# Fitting a minibinder to a Hint domain-containing protein

How does a small helical protein grip a surface that is both greasy and acidic? This site sets phenylalanines, leucines and prolines beside aspartates and glutamates, so a binder has to cover nonpolar patches without stranding the nearby charges. The target is a Hedgehog/Intein (Hint) domain-containing protein from Roseovarius indicus, possibly just one domain of it.

Target sequence: MKLLFVPKSRRAPMTLARTGDSLTIDGEAFDFSGLPDGGTLPREAIDCARIAGDVSRDAAGVLTVPLYLPHGPGAPRHTRFPDPMTLTEDGPVALPPYDTEPNRGA

Starting binder, 84 residues: QEVDIDEIDFREFLELLREYSERLEHSGYEEAREVIEILLAAAEARESDPEEGERWFRRQRRLLRGAIKYLERILREIEEEERQ

The two are predicted to dock like this:
């Protein structure tokens, strides 16, 4: 599964977890296992505000899911200009940080 | 005209998909036809195991609700075109 990110300011932080061909987005599961190789679900058919574009599966069976990546006013560069992520394992997805964490040992 | 998929079971949902597939087959709405084909294939794969079909249907409810709303919008457009 491959994630593409469209950065978006002024949106709440997102939680994301993967289980196979399913993504749990903000605690709601969206299962794309029925999408065939070469198939596309248009964004309009997916009632999820976090989905930024059509969800597709290529001929090799790899899903691509475009997501808005929310960020705050102090977001680091890699959150404001996010690279695609390739997910190889199930579980929580470590997203780029929403904002610059306070560097606070004390 | 909106079907509340929270009020139907898996077998009723499969029947709904088959009805929508027939109505969309005679249209030029290629993206909607692809959506219904995707949903129907996933549901039909589970037809022989209705208990698994029901578990899948309940787990998938959020995605399915959005897809059905999209398809119903397209079907309304088809009905409007037929009346003109």
């Amino acid at each position: 599964m491959k994630l593409l990110f469209v950065p978006k300011s002024r949106r709440a932080p997102m939680t994301l977890a993967r289980t196979g061909d399913s993504l749990t987005i903000d605690g709601e599961a969206f299962d794309f296992s029925g999408l065939p190789d070469g198939g596309t679900l248009p964004r309009e058919a997916i009632d999820c505000a976090r989905i930024a574009g059509d969800v597709s599966r290529d001929a090799a069976g790899v899903l691509t899911v475009p997501l808005y990546l929310p960020h705050g006013p102090g977001a680091p560069r890699h959150t404001r200009f996010p690279d695609p992520m390739t997910l190889t394992e199930d579980g929580p997805v470590a997203l780029p940080p929403y904002d610059t964490e306070p560097n606070r040992g004390a | 005209q909106e079907v509340d998929i929270d009020e139907i079971d898996f077998r009723e949902f499969l029947e709904l998909l088959r009805e929508y597939s027939e109505r969309l087959e005679h249209s030029g709405y290629e993206e909607a036809r692809e959506v219904i084909e995707i949903l129907l294939a996933a549901a039909e794969a589970r037809e022989s195991d209705p208990e698994e079909g029901e578990r899948w249907f309940r787990r998938q409810r959020r995605l399915l609700r959005g897809a059905i709303k999209y398809l119903e919008r397209i079907l309304r457009e088809i009905e409007e075109e037929e009346r003109q």

All structures and binding effects here are computed estimates that experiments would have to confirm.

The binder meets the target with helices 2 and 3. Each round makes one mutation in the reference, meaning the best design so far, and compares the two.

## Round 1: R62K

Binder R62, in helix 3, rests against target E28, F30 and D47. It forms salt bridges with both acids and a hydrogen bond to the D47 backbone.

Q: Is R62K bad news for predicted binding?

A: Yes, it is bad news. Lysine keeps target E28 and F30 but lets go of D47, and binder Q60 loses its hydrogen bond to the target D31 backbone. With a smaller charged tip than arginine, lysine probably cannot span both acids, and it adds nothing in exchange.

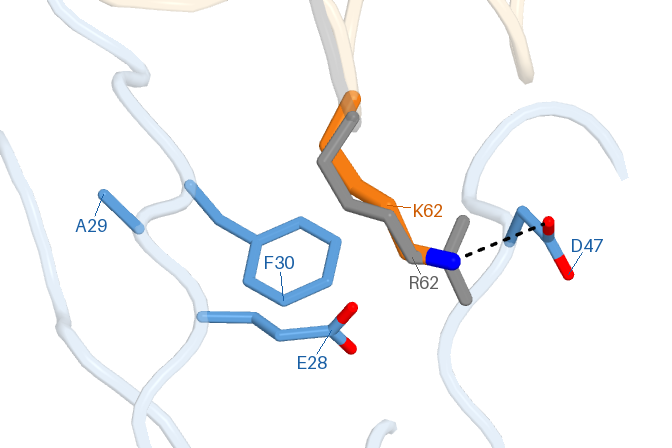
R62K near target E28, A29, F30 and D47, with the old side chain gray, the new one orange and target residues blue. Only one of the repeated predictions is pictured each time, with dashes for its possible hydrogen bonds; the text follows the consensus of the predictions, so the two can differ.

## Round 2: K69R

Binder K69, further along helix 3, forms a salt bridge with target D47.

Q: With K69R, is the binder predicted to become less sticky toward the target?

A: Yes, less sticky. Arginine finds no lasting partner, and binder Q60 loses a hydrogen bond to target D31. The charge is unchanged, so reach and shape seem to matter too.

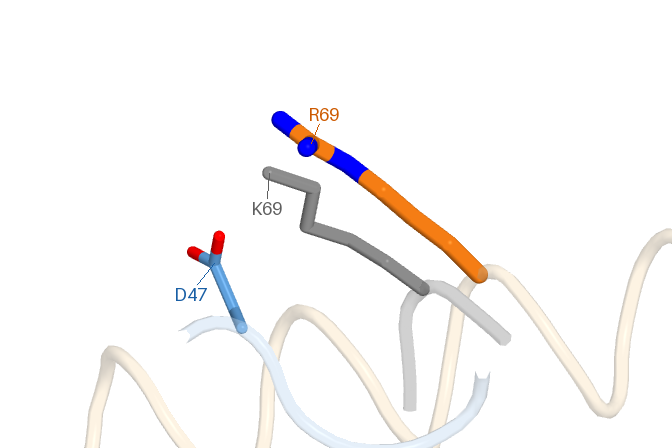
K69R shown with target D47.

## Round 3: K69Y

The same binder lysine, paired with target D47, now becomes an aromatic residue.

Q: Suppose K69Y is present. Would we expect a poorer binder?

A: Yes, a far poorer one. No reliable bound arrangement emerges, so there are no new contacts to inspect. Neutral tyrosine cannot form the salt bridge, and its rigid ring may also fit badly.

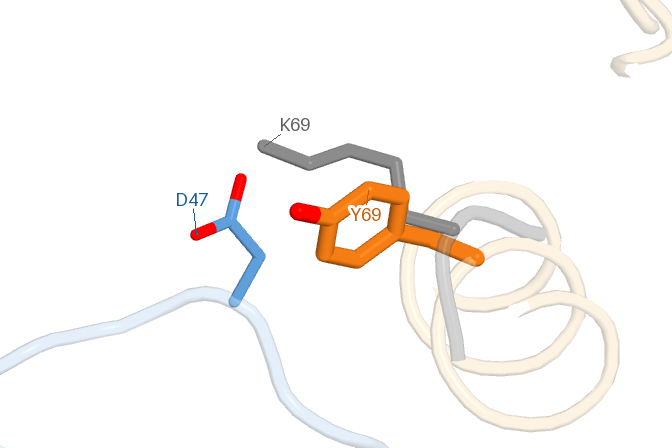
K69Y shown with target D47.

## Round 4: L63Q

Binder L63, in helix 3, nestles against target F30, F32 and I46.

Q: How does predicted binding shift, if at all, with L63Q?

A: It shifts sharply downward, and the binder's placement becomes uncertain. Glutamine is close to leucine in size, but burying its amide among hydrocarbon side chains probably costs hydrogen bonds to water that the patch cannot repay.

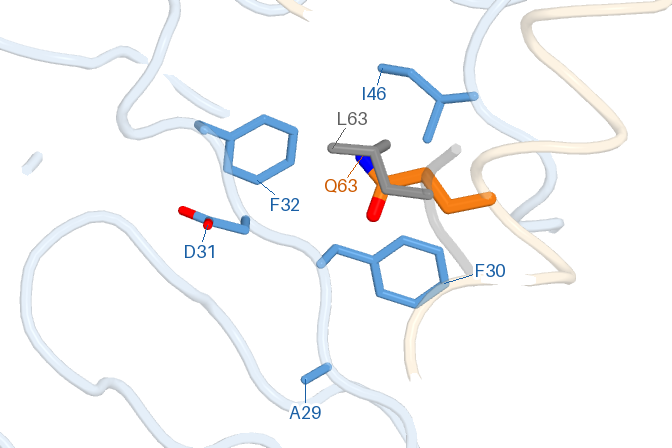
L63Q amid target A29, F30, D31, F32 and I46.

## Round 5: G66S

Binder G66, in helix 3, only grazes target A45 and D47.

Q: Is G66S bad news for modelled binding?

A: Yes, very bad news. The model no longer settles on a convincing complex. Binder A67, next door, makes a backbone-to-backbone hydrogen bond with target A45, so the chains run very close here. Even serine may be too large for the gap.

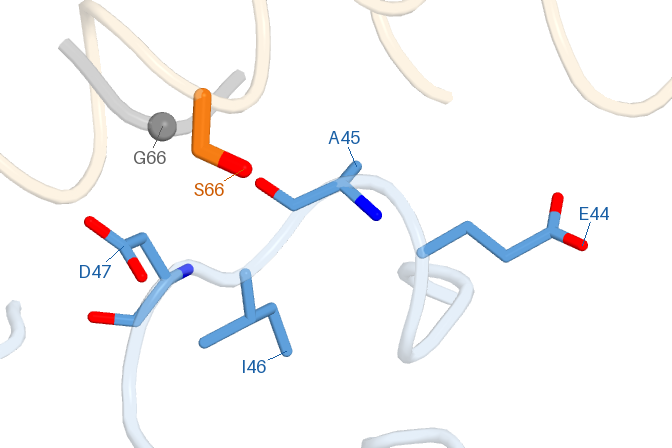
G66S beside target E44, A45, I46 and D47.

## Round 6: E34R

Binder E34, in helix 2, has no persistent contact with the target at this stage. The mutation reverses its charge.

Q: With E34R, do we expect the binder to become less sticky?

A: No, about equally sticky, and the reference stays. Arginine finds no regular partner either. Positive charge near an acidic target apparently earns little unless it reaches a particular acid.

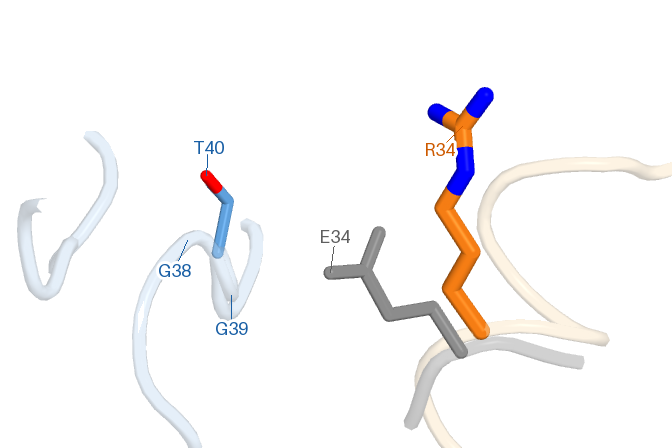
E34R near target G38, G39 and T40.

## Round 7: Y70R

Binder Y70, in helix 3, lies against target E44 and A45, which sit in a helix.

Q: Suppose Y70R is present. Is the binder predicted to be poorer?

A: Yes, much poorer, with no dependable docked structure. Although target E44 offers a negative charge, the likely need here is a broad, flat ring, which flexible arginine replaces badly.

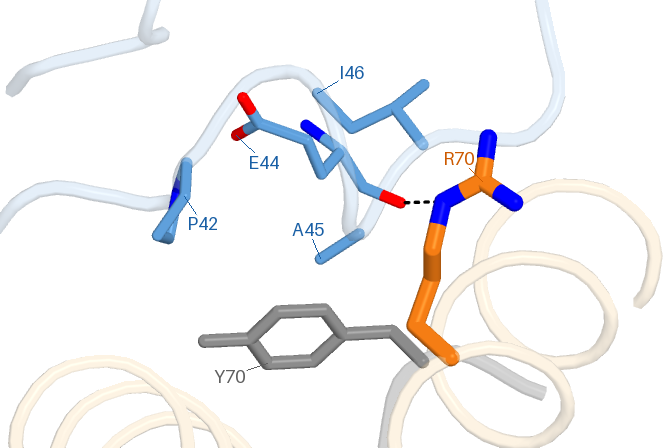
Y70R near target P42, E44, A45 and I46.

## Round 8: R62L

Binder R62 still bridges target E28 and D47 while leaning on F30. The replacement is nonpolar.

Q: Which way, if any, does computed binding move with R62L?

A: It moves far downward, and the bound position is left in doubt. Leucine cannot pair with either acid, and its branched shape presumably fits too poorly to make up the loss.

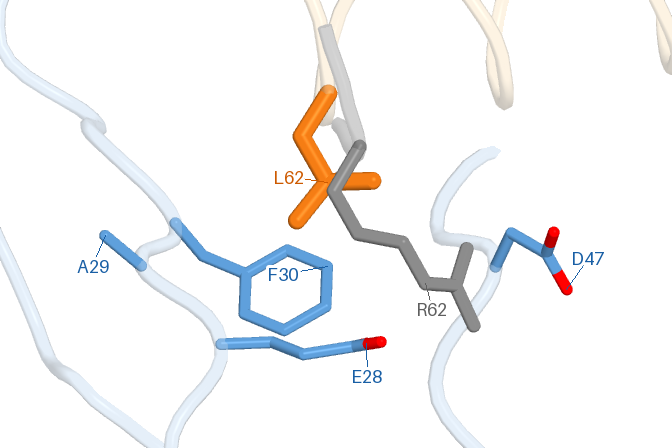
R62L near target E28, A29, F30 and D47.

## Round 9: R62P

The same binder arginine, touching target E28, F30 and D47, now gives way to proline.

Q: Is R62P bad news for predicted binding?

A: No, it is very good news, and this design becomes the reference. Proline sits against target E28, A29 and F30, a stretch of strand, while binder R65 picks up a salt bridge to E28. The contacts from position 62 to target D47 disappear, as does the hydrogen bond from binder Q60 to the target D31 backbone.

Proline often disrupts helices because its backbone nitrogen cannot donate a hydrogen bond. Here its compact ring may fit the strand closely and leave room for binder R65 to take over the charge pairing. The arginine's contacts are evidently replaceable when something is gained in return.

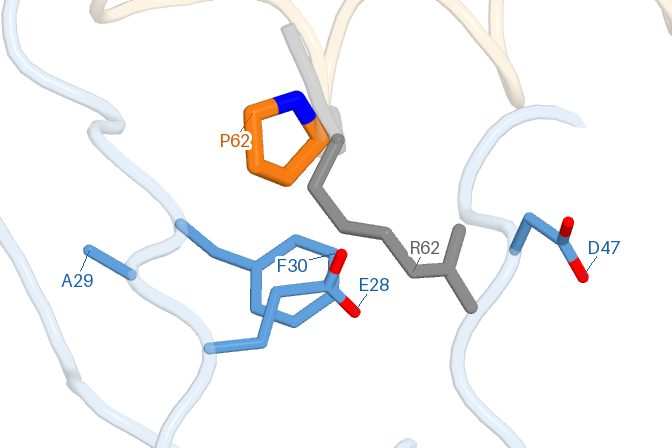
R62P near target E28, A29, F30 and D47.

## Round 10: P62Q

Binder P62 now lies against target E28, A29 and F30.

Q: With P62Q, does the modelled binder become less sticky?

A: Yes, far less sticky. Glutamine touches target E28 and F30 and hydrogen bonds to E28, but misses A29. Binder R65 loses its salt bridge, and binder Q60 its hydrogen bond to target D31. The new bond seems a poor trade for the arrangement around proline.

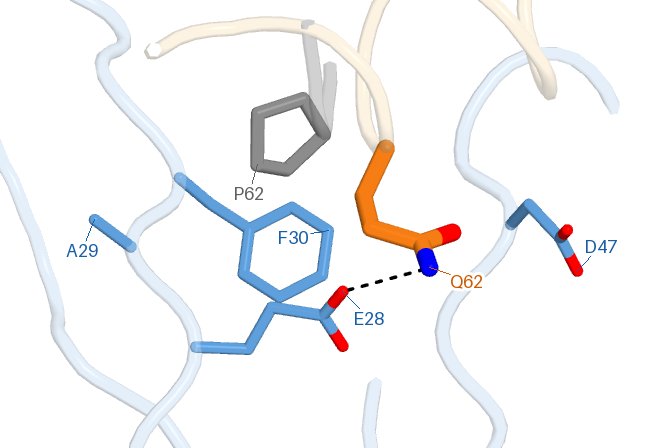
P62Q near target E28, A29, F30 and D47.

## Round 11: P62V

Binder P62, on that same target strand, changes to a nonpolar residue of similar size.

Q: Suppose P62V is present. Would the binder be expected to do worse?

A: Yes, far worse. Valine keeps target E28 and F30, but the A29 contact and the salt bridge from binder R65 both vanish. Binder E31 also comes close to target E44, a like charge. Being small and nonpolar is apparently not enough, which points to proline's ring or its constrained backbone.

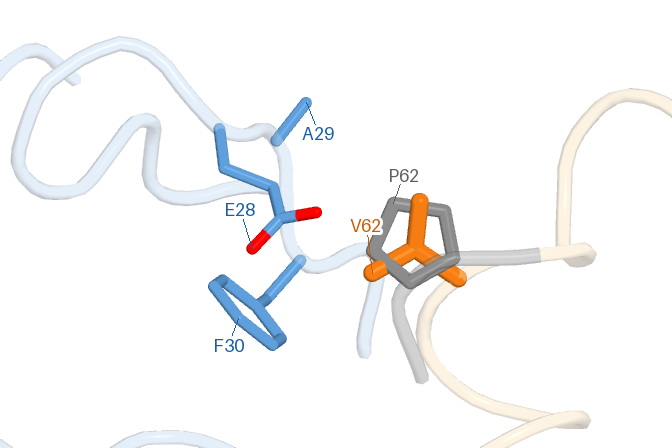
P62V near target E28, A29 and F30.

## Round 12: A42E

Binder A42, in helix 2, makes no sustained contact with the target.

Q: How does predicted binding shift, if at all, with A42E?

A: It shifts upward, and the reference now carries both R62P and A42E. The longer glutamate reaches G34 in a target loop. That added contact may help, but no salt bridge appears, so the contacts explain the gain only in part.

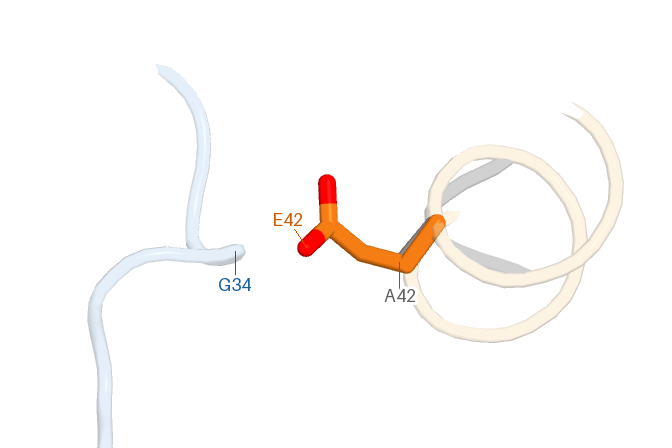
A42E shown with target G34.

## Round 13: H26G

Binder H26 sits in a loop and does not engage the target.

Q: Is H26G bad news for computed binding?

A: No, it is neither good nor bad, and histidine stays. Glycine makes no contact either, so this side chain probably matters little to the interface.

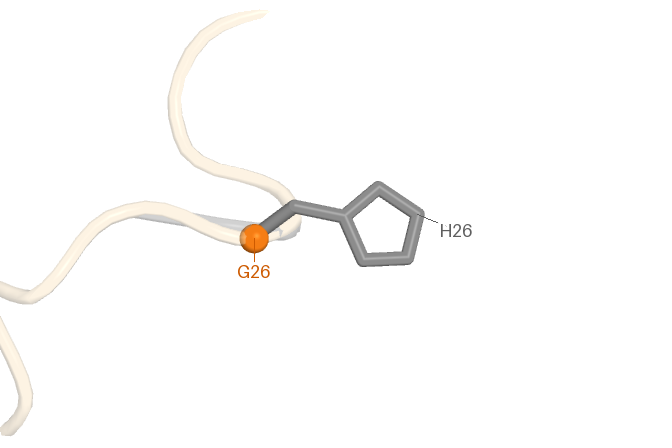
H26G, with no target residue near enough to be drawn.

## Round 14: E42L

Binder E42 rests against target G34.

Q: With E42L, is the binder expected to become less sticky?

A: Yes, less sticky. Leucine also reaches target G34, so touching that residue cannot be the whole story. A polar tip may suit this loop better, though the contacts do not settle the matter.

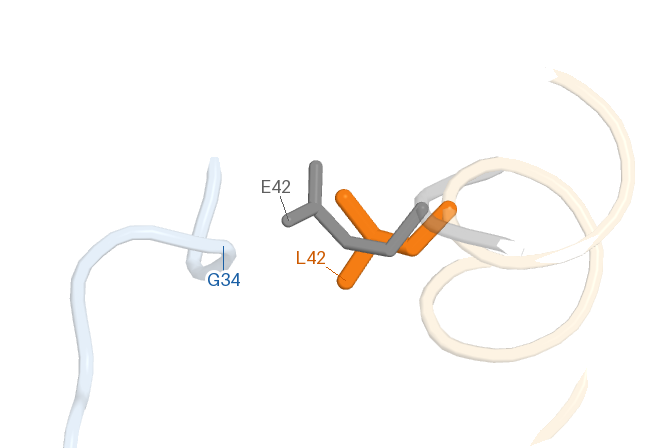
E42L shown with target G34.

## Round 15: Y20F

Binder Y20, in helix 1, has no regular contact with the target. The mutation removes its hydroxyl group.

Q: Suppose Y20F is present. Is a poorer binder predicted?

A: No, one about as good as before, and the reference is unchanged. Phenylalanine likewise stays off the target, so the hydroxyl seems to play little part in binding.

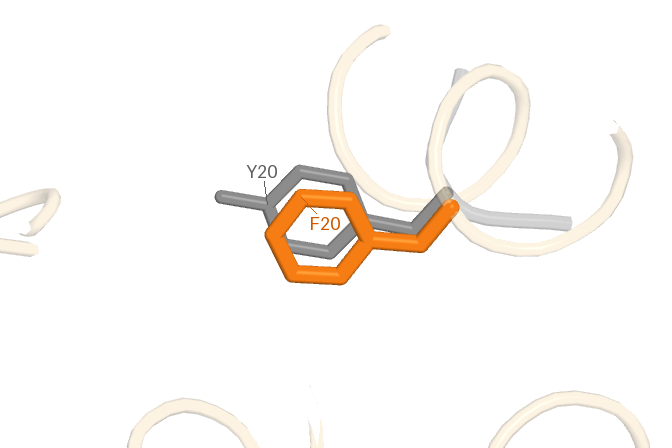
Y20F, with no target residue close enough to show.

## Round 16: I38L

In the current reference, binder I38 in helix 2 leans on target P36.

Q: What happens to modelled binding with I38L?

A: It shifts downward. Leucine touches target L35 as well as P36, but binder E34 loses a hydrogen bond that it makes in the reference to the target T40 backbone. Moving the side chain's branch point may nudge helix 2, costing more than the extra packing returns.

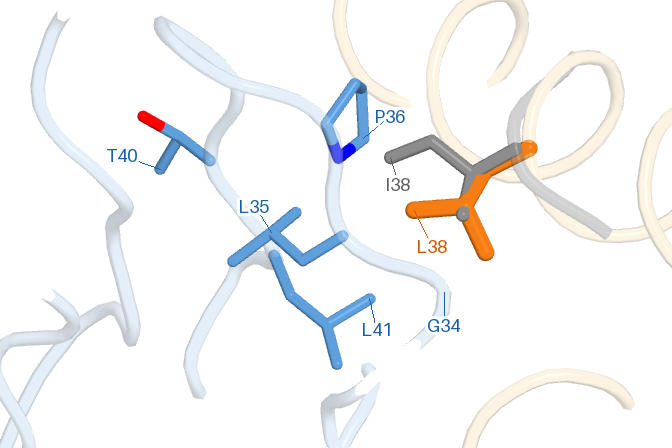
I38L near target G34, L35, P36, T40 and L41.

## Round 17: Q60H

Binder Q60, in helix 3, lies against target D31 and hydrogen bonds to it.

Q: Is Q60H bad news for predicted binding?

A: Yes, it is bad news. Histidine keeps both kinds of contact with target D31, so the contacts offer no explanation. Its stiffer ring may make the bond with poorer geometry.

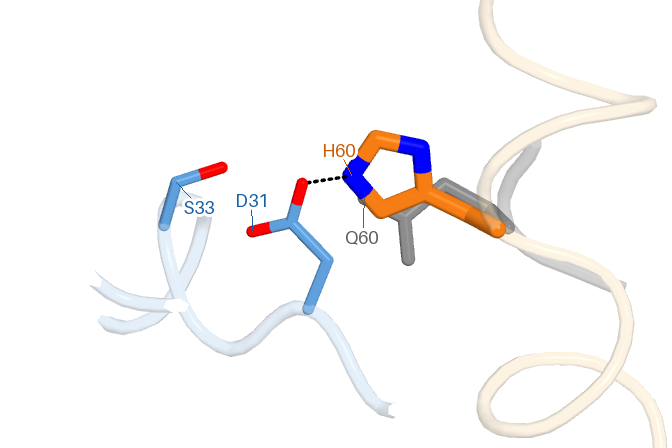
Q60H near target D31 and S33.

## The resulting design

The best design carries R62P and A42E. It is predicted to bind far better than the starting binder, and its interface is modelled with confidence.

Final sequence: QEVDIDEIDFREFLELLREYSERLEHSGYEEAREVIEILLAEAEARESDPEEGERWFRRQRPLLRGAIKYLERILREIEEEERQ

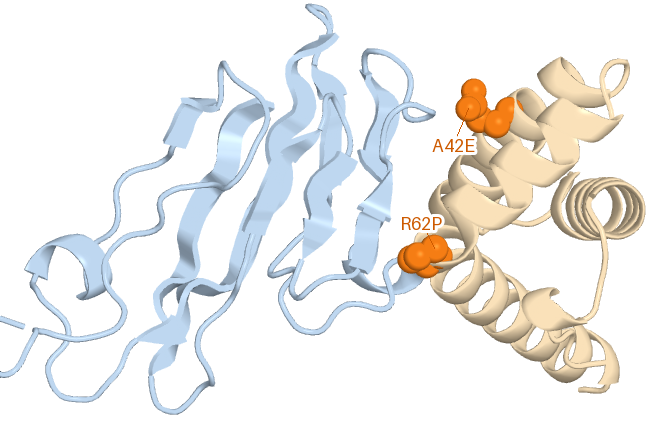
The whole final complex, with the target pale blue, the binder pale orange and side chains that differ from the start as orange spheres.

## What this target wants from a binder

The predictions favor a close fit along helix 3. Binder L63 supplies a nonpolar side chain for target F32, L41 and I46, and binder Y70 lays a ring over target P42, E44 and A45. Glycine at binder 66 appears to leave room for the backbone bond between binder A67 and target A45. Proline is the best residue tried at binder 62, facing the target strand from E28 to F30.

Around this core, the favored design gives specific target acids a partner: binder K69 for D47, binder R65 for E28, and binder R59 and Q60 for D31. Of these, only positions 60 and 69 are varied, and both prefer their original residues. On helix 2, the predictions favor isoleucine at 38 against target P36 and glutamate at 42 beside target G34.

They argue against a polar residue at binder 63, added bulk at 66 and loss of the ring at 70. They also discourage treating similar residues as interchangeable at the interface, since swaps that preserve charge or size repeatedly lower predicted binding.